Scientist: The target is a DUF3828 domain-containing protein from Gammaproteobacteria: MKTFSLVALILLLCSCSAPHHDSTQAVKQFYTSWMTTFTNDVNTPDDTTALMQRYVAKEVIHRLALIQSLYEQAIVGADYFMYAQDYAPEWIPQLRVGKAHPFLGGEKVDVLLGTESTPIHLEVYTRWEEGRWKIYRVRDADKGYEQPIYDAGAITQAEAWSAKIATEYEKY

The starting minibinder is: SREEGRRMYSAIQKRVAAAGDSDSIPAQVFMVQIMIFLDRSLKAGRDDDEIMAEAEARADAFIRSLQ

Predicted starting complex, target first:
Amino acid sequence: MKTFSLVALILLLCSCSAPHHDSTQAVKQFYTSWMTTFTNDVNTPDDTTALMQRYVAKEVIHRLALIQSLYEQAIVGADYFMYAQDYAPEWIPQLRVGKAHPFLGGEKVDVLLGTESTPIHLEVYTRWEEGRWKIYRVRDADKGYEQPIYDAGAITQAEAWSAKIATEYEKY
Amino acid sequence: SREEGRRMYSAIQKRVAAAGDSDSIPAQVFMVQIMIFLDRSLKAGRDDDEIMAEAEARADAFIRSLQ
């Protein structure tokens, strides 16, 4: 009775405090807004900060900030969320967000960016964090490639390289 | 294998939570690293017992690093 009631209560609280819908709308809103920041000359360290705080997991924000602080880092070679170095405004109306699938306590969402002739297929991983769906991992599905923001060895190596070459930047 | 991945993840999450604050940034990062490890290992067709033993060893090393 008590054990069943506790488990039932936990399940009910998870259902009551769980999201009312899957993460597909959050993913769509993020990518539409993120690409819009590249379209507008209205600028934007504050705009991208607000978007990341709303839609991106804290550990991703922290890791991207660390990586961006390093001289000549090779961990993030393209925009982390789009896996692209270039962008065009026609990507926004061509954005396709697929169905959410359960994945390890969160969701995996297929996202199609780019154009019909140069599509980019992403796997976007979401979890419920602080009352919101948050993106915590993005992978290029076509290439089977993932920018290694979680690879402790890659980060340690990038930190060591940055420290080694820091005097080159301080000389001038 | 999806169900197997969920069970392994949950077991590691419980182990980390039992040792301390599972909501810290280091713990969140570790849990993502475990998820990536499990995803790769299951896709590669590795033995479940070997996967789980390695995941447990990584969790224990992480927990020790919190002290």

All structures and outcomes here are computed, not measured by experiment.

The binder's Q28 rests against the target's E59. Would you expect Q28→R to loosen the hold?

Colleague: Yes, the predicted hold is far looser, with no reliable binding position. Arginine might seem a natural partner for that glutamate, so the old contact doesn't explain the loss.

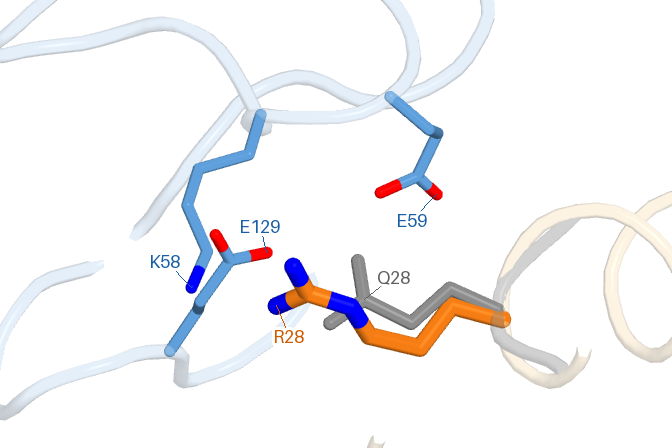
Q28→R overlaid on the earlier pose near target K58, E59 and E129, with the old side chain gray, the new one orange and target residues blue. In every panel, a dashed line is a polar contact in that particular model; the discussion ignores those that don't recur across predictions.

Scientist: G5, in the binder's first helix, just grazes target L104. Does predicted binding survive G5→F intact?

Colleague: No, it weakens sharply, and the binder's placement becomes uncertain. Glycine has no side chain, so there may be no room for a ring here.

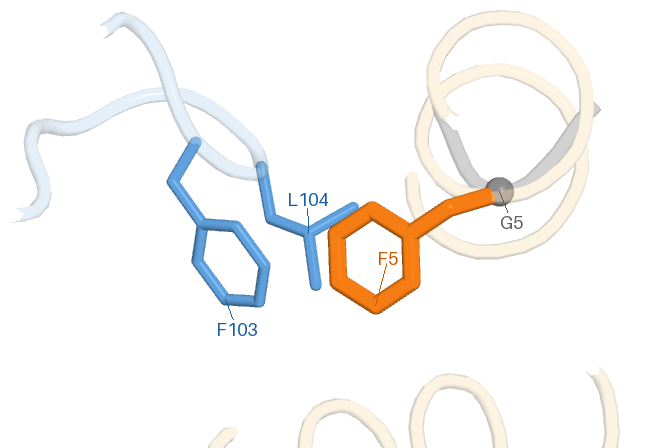
G5→F overlaid on the earlier pose, near target F103 and L104.

Scientist: In the binder's second helix, I25 touches target H62, and Q33 meets target Y150 and hydrogen-bonds to its backbone. M35 lies against target F103, L104 and Y136, and I36 against target R137 and Y150. Does I25→Q/Q33→Y/M35→L/I36→W make a better predicted binder?

Colleague: No, a far worse one, with no dependable fit. Two new aromatic rings could crowd target Y150, but no single replacement can be blamed.

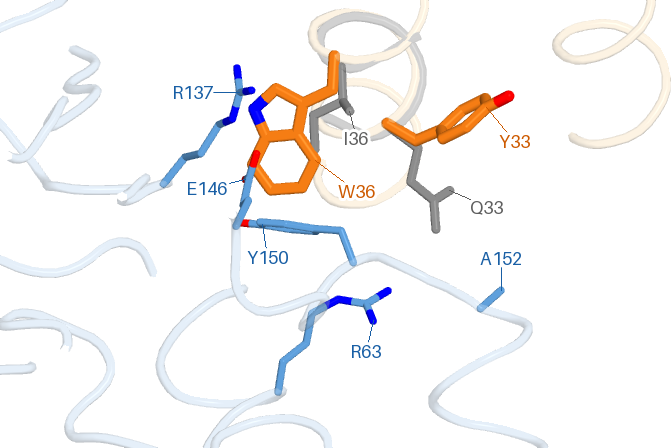
I36→W and Q33→Y overlaid on the earlier pose, near target R137, E146 and Y150.

Scientist: The binder's V32 sits against target Y136 and Y150. Would you expect V32→L to loosen the hold?

Colleague: Yes, the modelled hold loosens, and the new contacts are uncertain. Leucine is hydrophobic too, so its extra length or different branching probably suits those tyrosines less well.

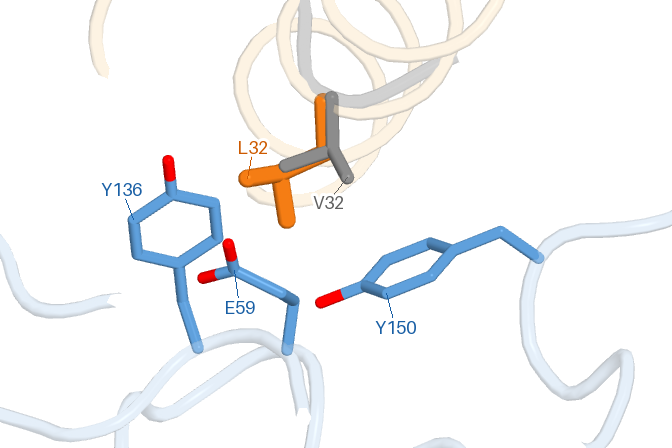
V32→L overlaid on the earlier pose, near target E59, Y136 and Y150.

Scientist: The binder's V29 leans on target E59 and R63. Does computed binding survive V29→L intact?

Colleague: No, it weakens greatly, leaving no trustworthy arrangement. One added carbon may be too much where the helix runs close to the target.

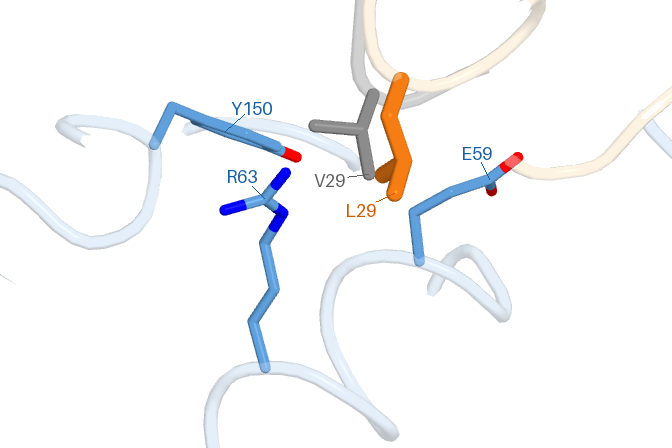
V29→L beside target E59, R63 and Y150.

Scientist: The binder's R6 brushes target L104, while Q28 meets target E59, V29 target E59 and R63, and I36 target R137 and Y150. Is R6→V/Q28→F/V29→N/I36→Q predicted to make a better binder?

Colleague: No, a much worse one that can't be placed reliably. Making two hydrophobic contacts polar may contribute, though the four effects can't be separated.

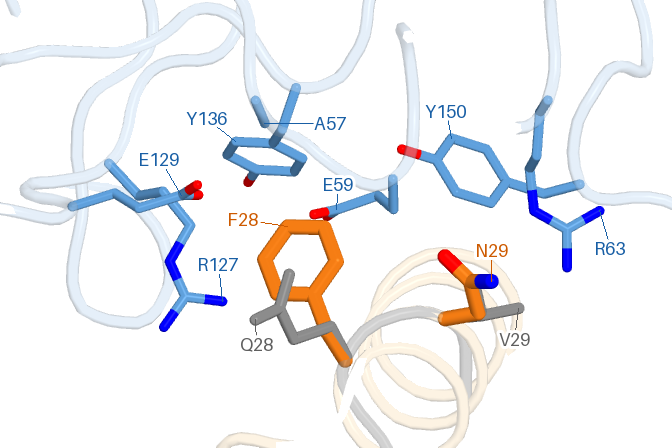
V29→N and Q28→F overlaid on the earlier pose, near target E59, R63, R127 and Y150.

Scientist: Back at the binder's V32, next to target Y136 and Y150, would you expect V32→Y to loosen the hold?

Colleague: Yes, the predicted loss is large, and no clear binding position emerges. Aromatic rings can stack, but tyrosine and leucine together suggest that this spot favors something compact.

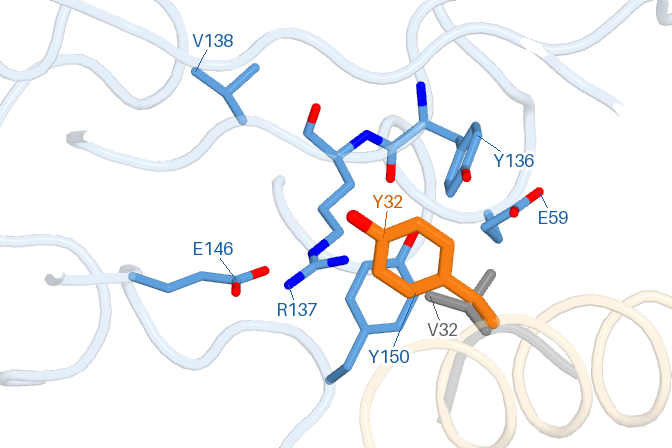
V32→Y overlaid on the earlier pose, near target Y136, R137 and Y150.

Scientist: The binder's D39 touches target F103 and forms a salt bridge with target R137. Does modelled binding survive D39→E intact?

Colleague: Yes, and it improves. E39 keeps the salt bridge, and its longer reach may give better geometry, outweighing a nearby like charge on target E146. This variant replaces the starting design as the best design so far.

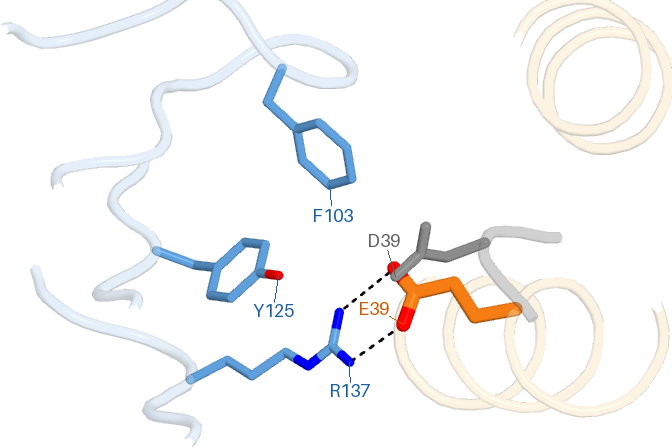
D39→E beside target F103, Y125 and R137.

Scientist: In that design, binder Q28 grazes target R127, Q33 bonds to the backbone of target Y150, I36 meets target R137 and Y150, and E39 pairs with that arginine. Does Q28→K/Q33→F/I36→W/E39→A make a better predicted binder?

Colleague: No, a far worse one, without a credible fit. Alanine can't form the salt bridge and the rings add bulk, so several causes are plausible.

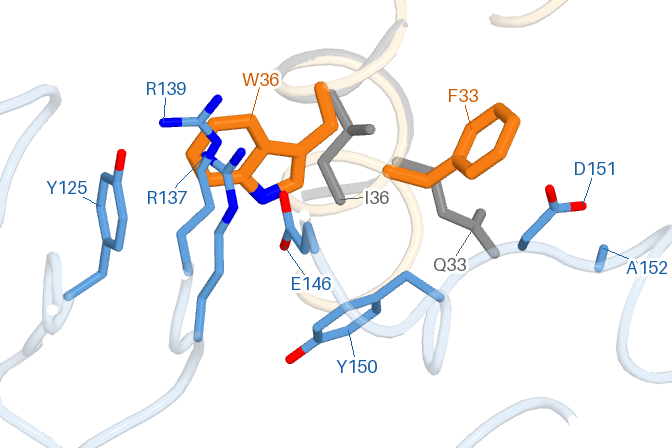
I36→W and Q33→F overlaid on the earlier pose, near target R137, E146 and Y150.

Scientist: The binder's I25 now only skims target E59. Would you expect I25→E to loosen the hold?

Colleague: No, it greatly tightens the predicted hold. E25 lies against target E59 and H62 and hydrogen-bonds to the histidine. A polar side chain probably suits this patch better than isoleucine, despite the neighboring acid. The best design so far now carries I25→E/D39→E.

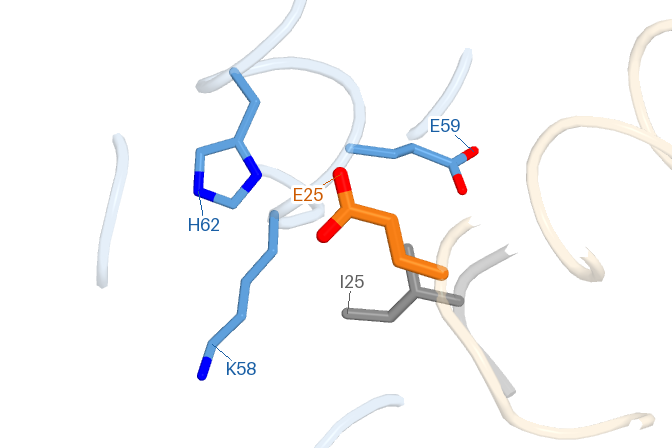
I25→E beside target K58, E59 and H62.

Scientist: The binder's A27 has no lasting target contact, Q28 rests on target R127, V32 meets target Y136 and Y150, and Q33 bonds to the latter's backbone. Does computed binding survive A27→Y/Q28→F/V32→I/Q33→N intact?

Colleague: No, it weakens sharply. Y27 finds no stable partner, I32 and N33 keep the old contacts, and F28 adds target Y136. However, binder E25 loses its hydrogen bond to target H62 and sits near the like charge of target E59, while binder K43 approaches target R139. These indirect changes may account for the loss.

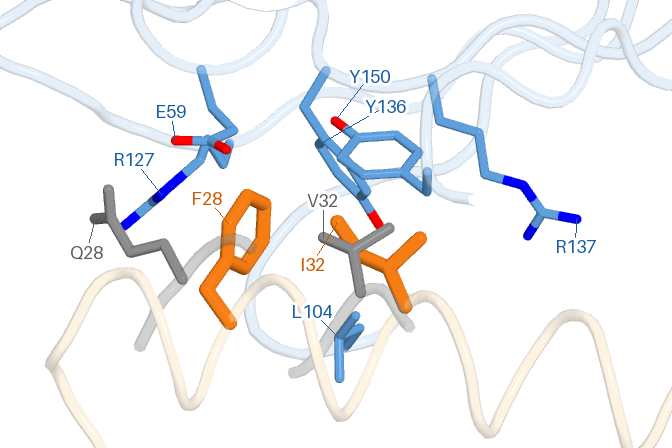
V32→I and Q28→F beside target R127, Y136 and Y150.

Scientist: The binder's Q33 both touches target Y150 and bonds to its backbone. Does Q33→F alone make a better predicted binder?

Colleague: No, a much worse one, whose placement is unresolved. Phenylalanine's side chain can't make that hydrogen bond, and its bulk may add to the cost.

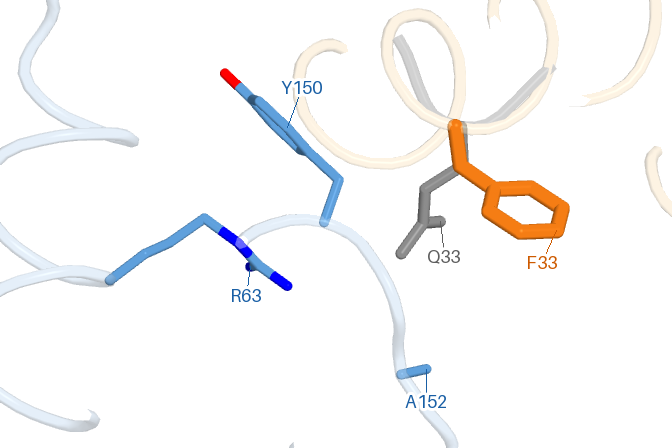
Q33→F overlaid on the earlier pose, near target R63, Y150 and A152.

Scientist: With binder Q28 resting on target R127, would you expect Q28→M to loosen the hold?

Colleague: Yes, the modelled hold is far looser. M28 keeps that contact and adds target E59, whose negative charge now lies close to binder E25. Repulsion may contribute, but the contacts don't fully explain so large a drop.

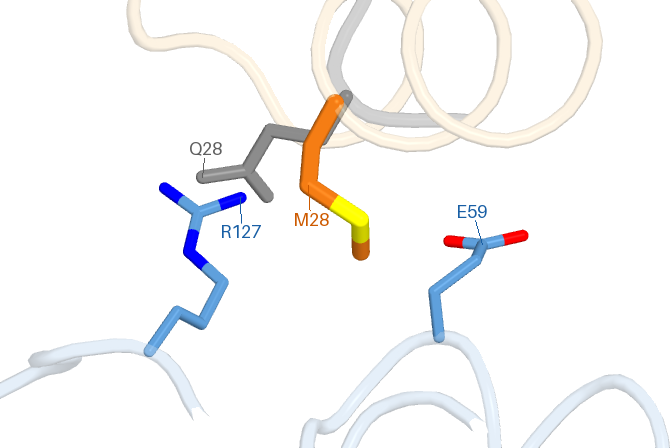
Q28→M beside target E59 and R127.

Scientist: The binder's V29 now sits against target E59 and Y150. Does predicted binding survive V29→Q intact?

Colleague: No, it falls steeply, with no reliable arrangement. Polar glutamine and hydrophobic leucine both fare badly here, which points to size or shape as the likely constraint.

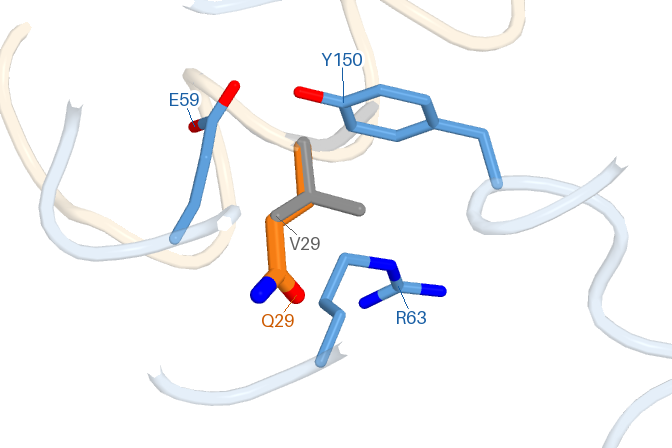
V29→Q overlaid on the earlier pose, near target E59, R63 and Y150.

Scientist: The binder's M35 lies against target F103, L104, Y136 and R137, while its R2, S41 and D47 have no consistent target partners. Does R2→E/M35→D/S41→E/D47→P make a better predicted binder?

Colleague: Yes, it does. D35 still touches target L104 and Y136, hydrogen-bonds to target Y136 and the G105 backbone, and forms a salt bridge with target R137. E2 brushes target P102, while E41 and the loop residue P47 make no steady contact. Binder Y9, V29 and V32 also gain contacts with target G105, R63 and R137, respectively.

The aspartate's polar network is a plausible reason, but no variant isolates it. All four replacements join the best design so far.

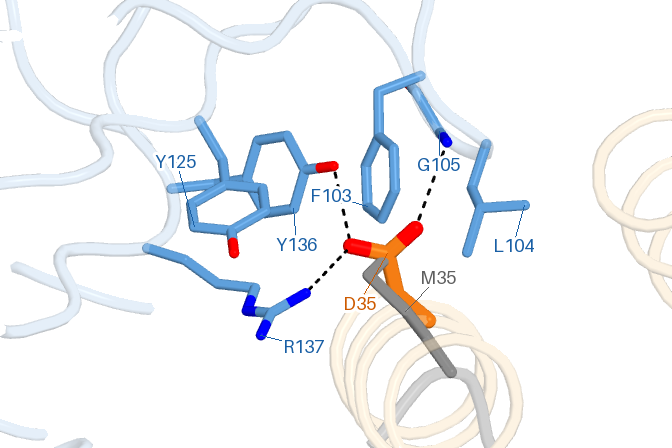
M35→D beside target L104, G105, Y136 and R137.

Scientist: The binder's E25 touches target E59 and hydrogen-bonds to target H62. Would you expect the charge reversal E25→R to loosen the hold?

Colleague: No, the predicted hold is about the same. R25 gives up the histidine for a salt bridge with target E59, and binder E2 gains a hydrogen bond to target H101. The gains may roughly balance the loss, suggesting that either charge can find a partner here. The best design so far keeps E25.

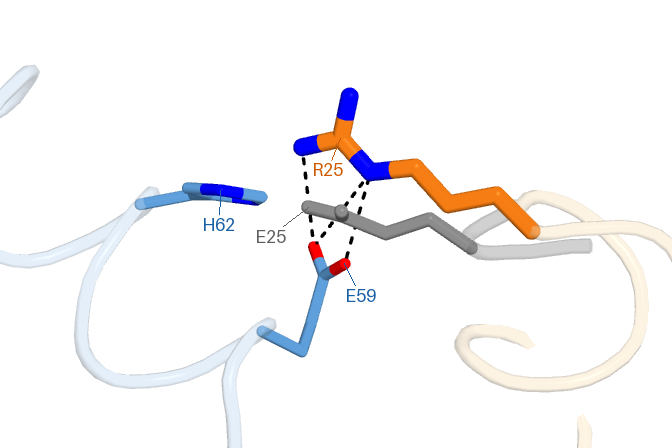
E25→R beside target E59 and H62.

Scientist: Which design comes out best overall?

Colleague: The one carrying R2→E/I25→E/M35→D/D39→E/S41→E/D47→P. It is predicted to bind far better than the starting design, with a confidently modelled interface.

Its sequence is: SEEEGRRMYSAIQKRVAAAGDSDSEPAQVFMVQIDIFLERELKAGRPDDEIMAEAEARADAFIRSLQ

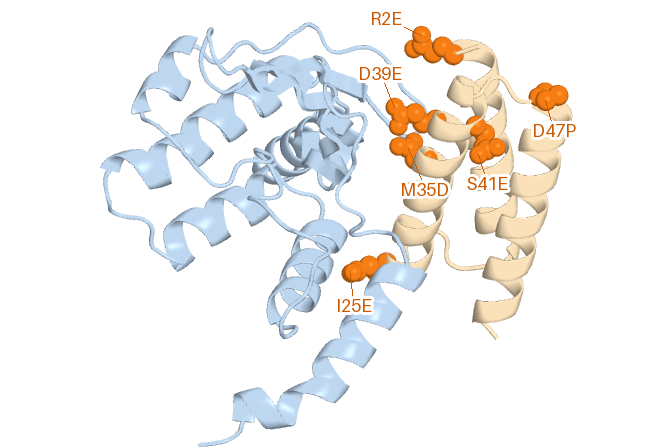
The whole final complex, with the target pale blue, the binder pale orange and side chains that differ from the start as orange spheres.

Scientist: What does this target want from a binder?

Colleague: The predictions favor an interface carried by the binder's second helix, supported by Y9 of the first against target L104 and G105.

They favor acidic side chains around target R137. Binder E39 forms salt bridges with target R137 and K108 and a hydrogen bond with target Y125, although target E123 and E146 are close. Binder D35 pairs with the same arginine, but its benefit appears only alongside other replacements. At binder position 25, a long charged side chain that reaches target H62 or E59 is preferred.

In between, the predictions favor compact valines at binder positions 29 and 32, and glutamine at 33 to bond with the backbone of target Y150. They also favor keeping binder Q28, for reasons the contacts leave unclear, and the tiny G5. Binder I36 covers target R137 and Y150, though it is never replaced alone, so its requirements are less certain.

Above all, they argue against extra bulk at binder positions 5, 29, 32 and 33, and against arginine or methionine at 28. Even a change as modest as valine to leucine costs predicted binding on this surface.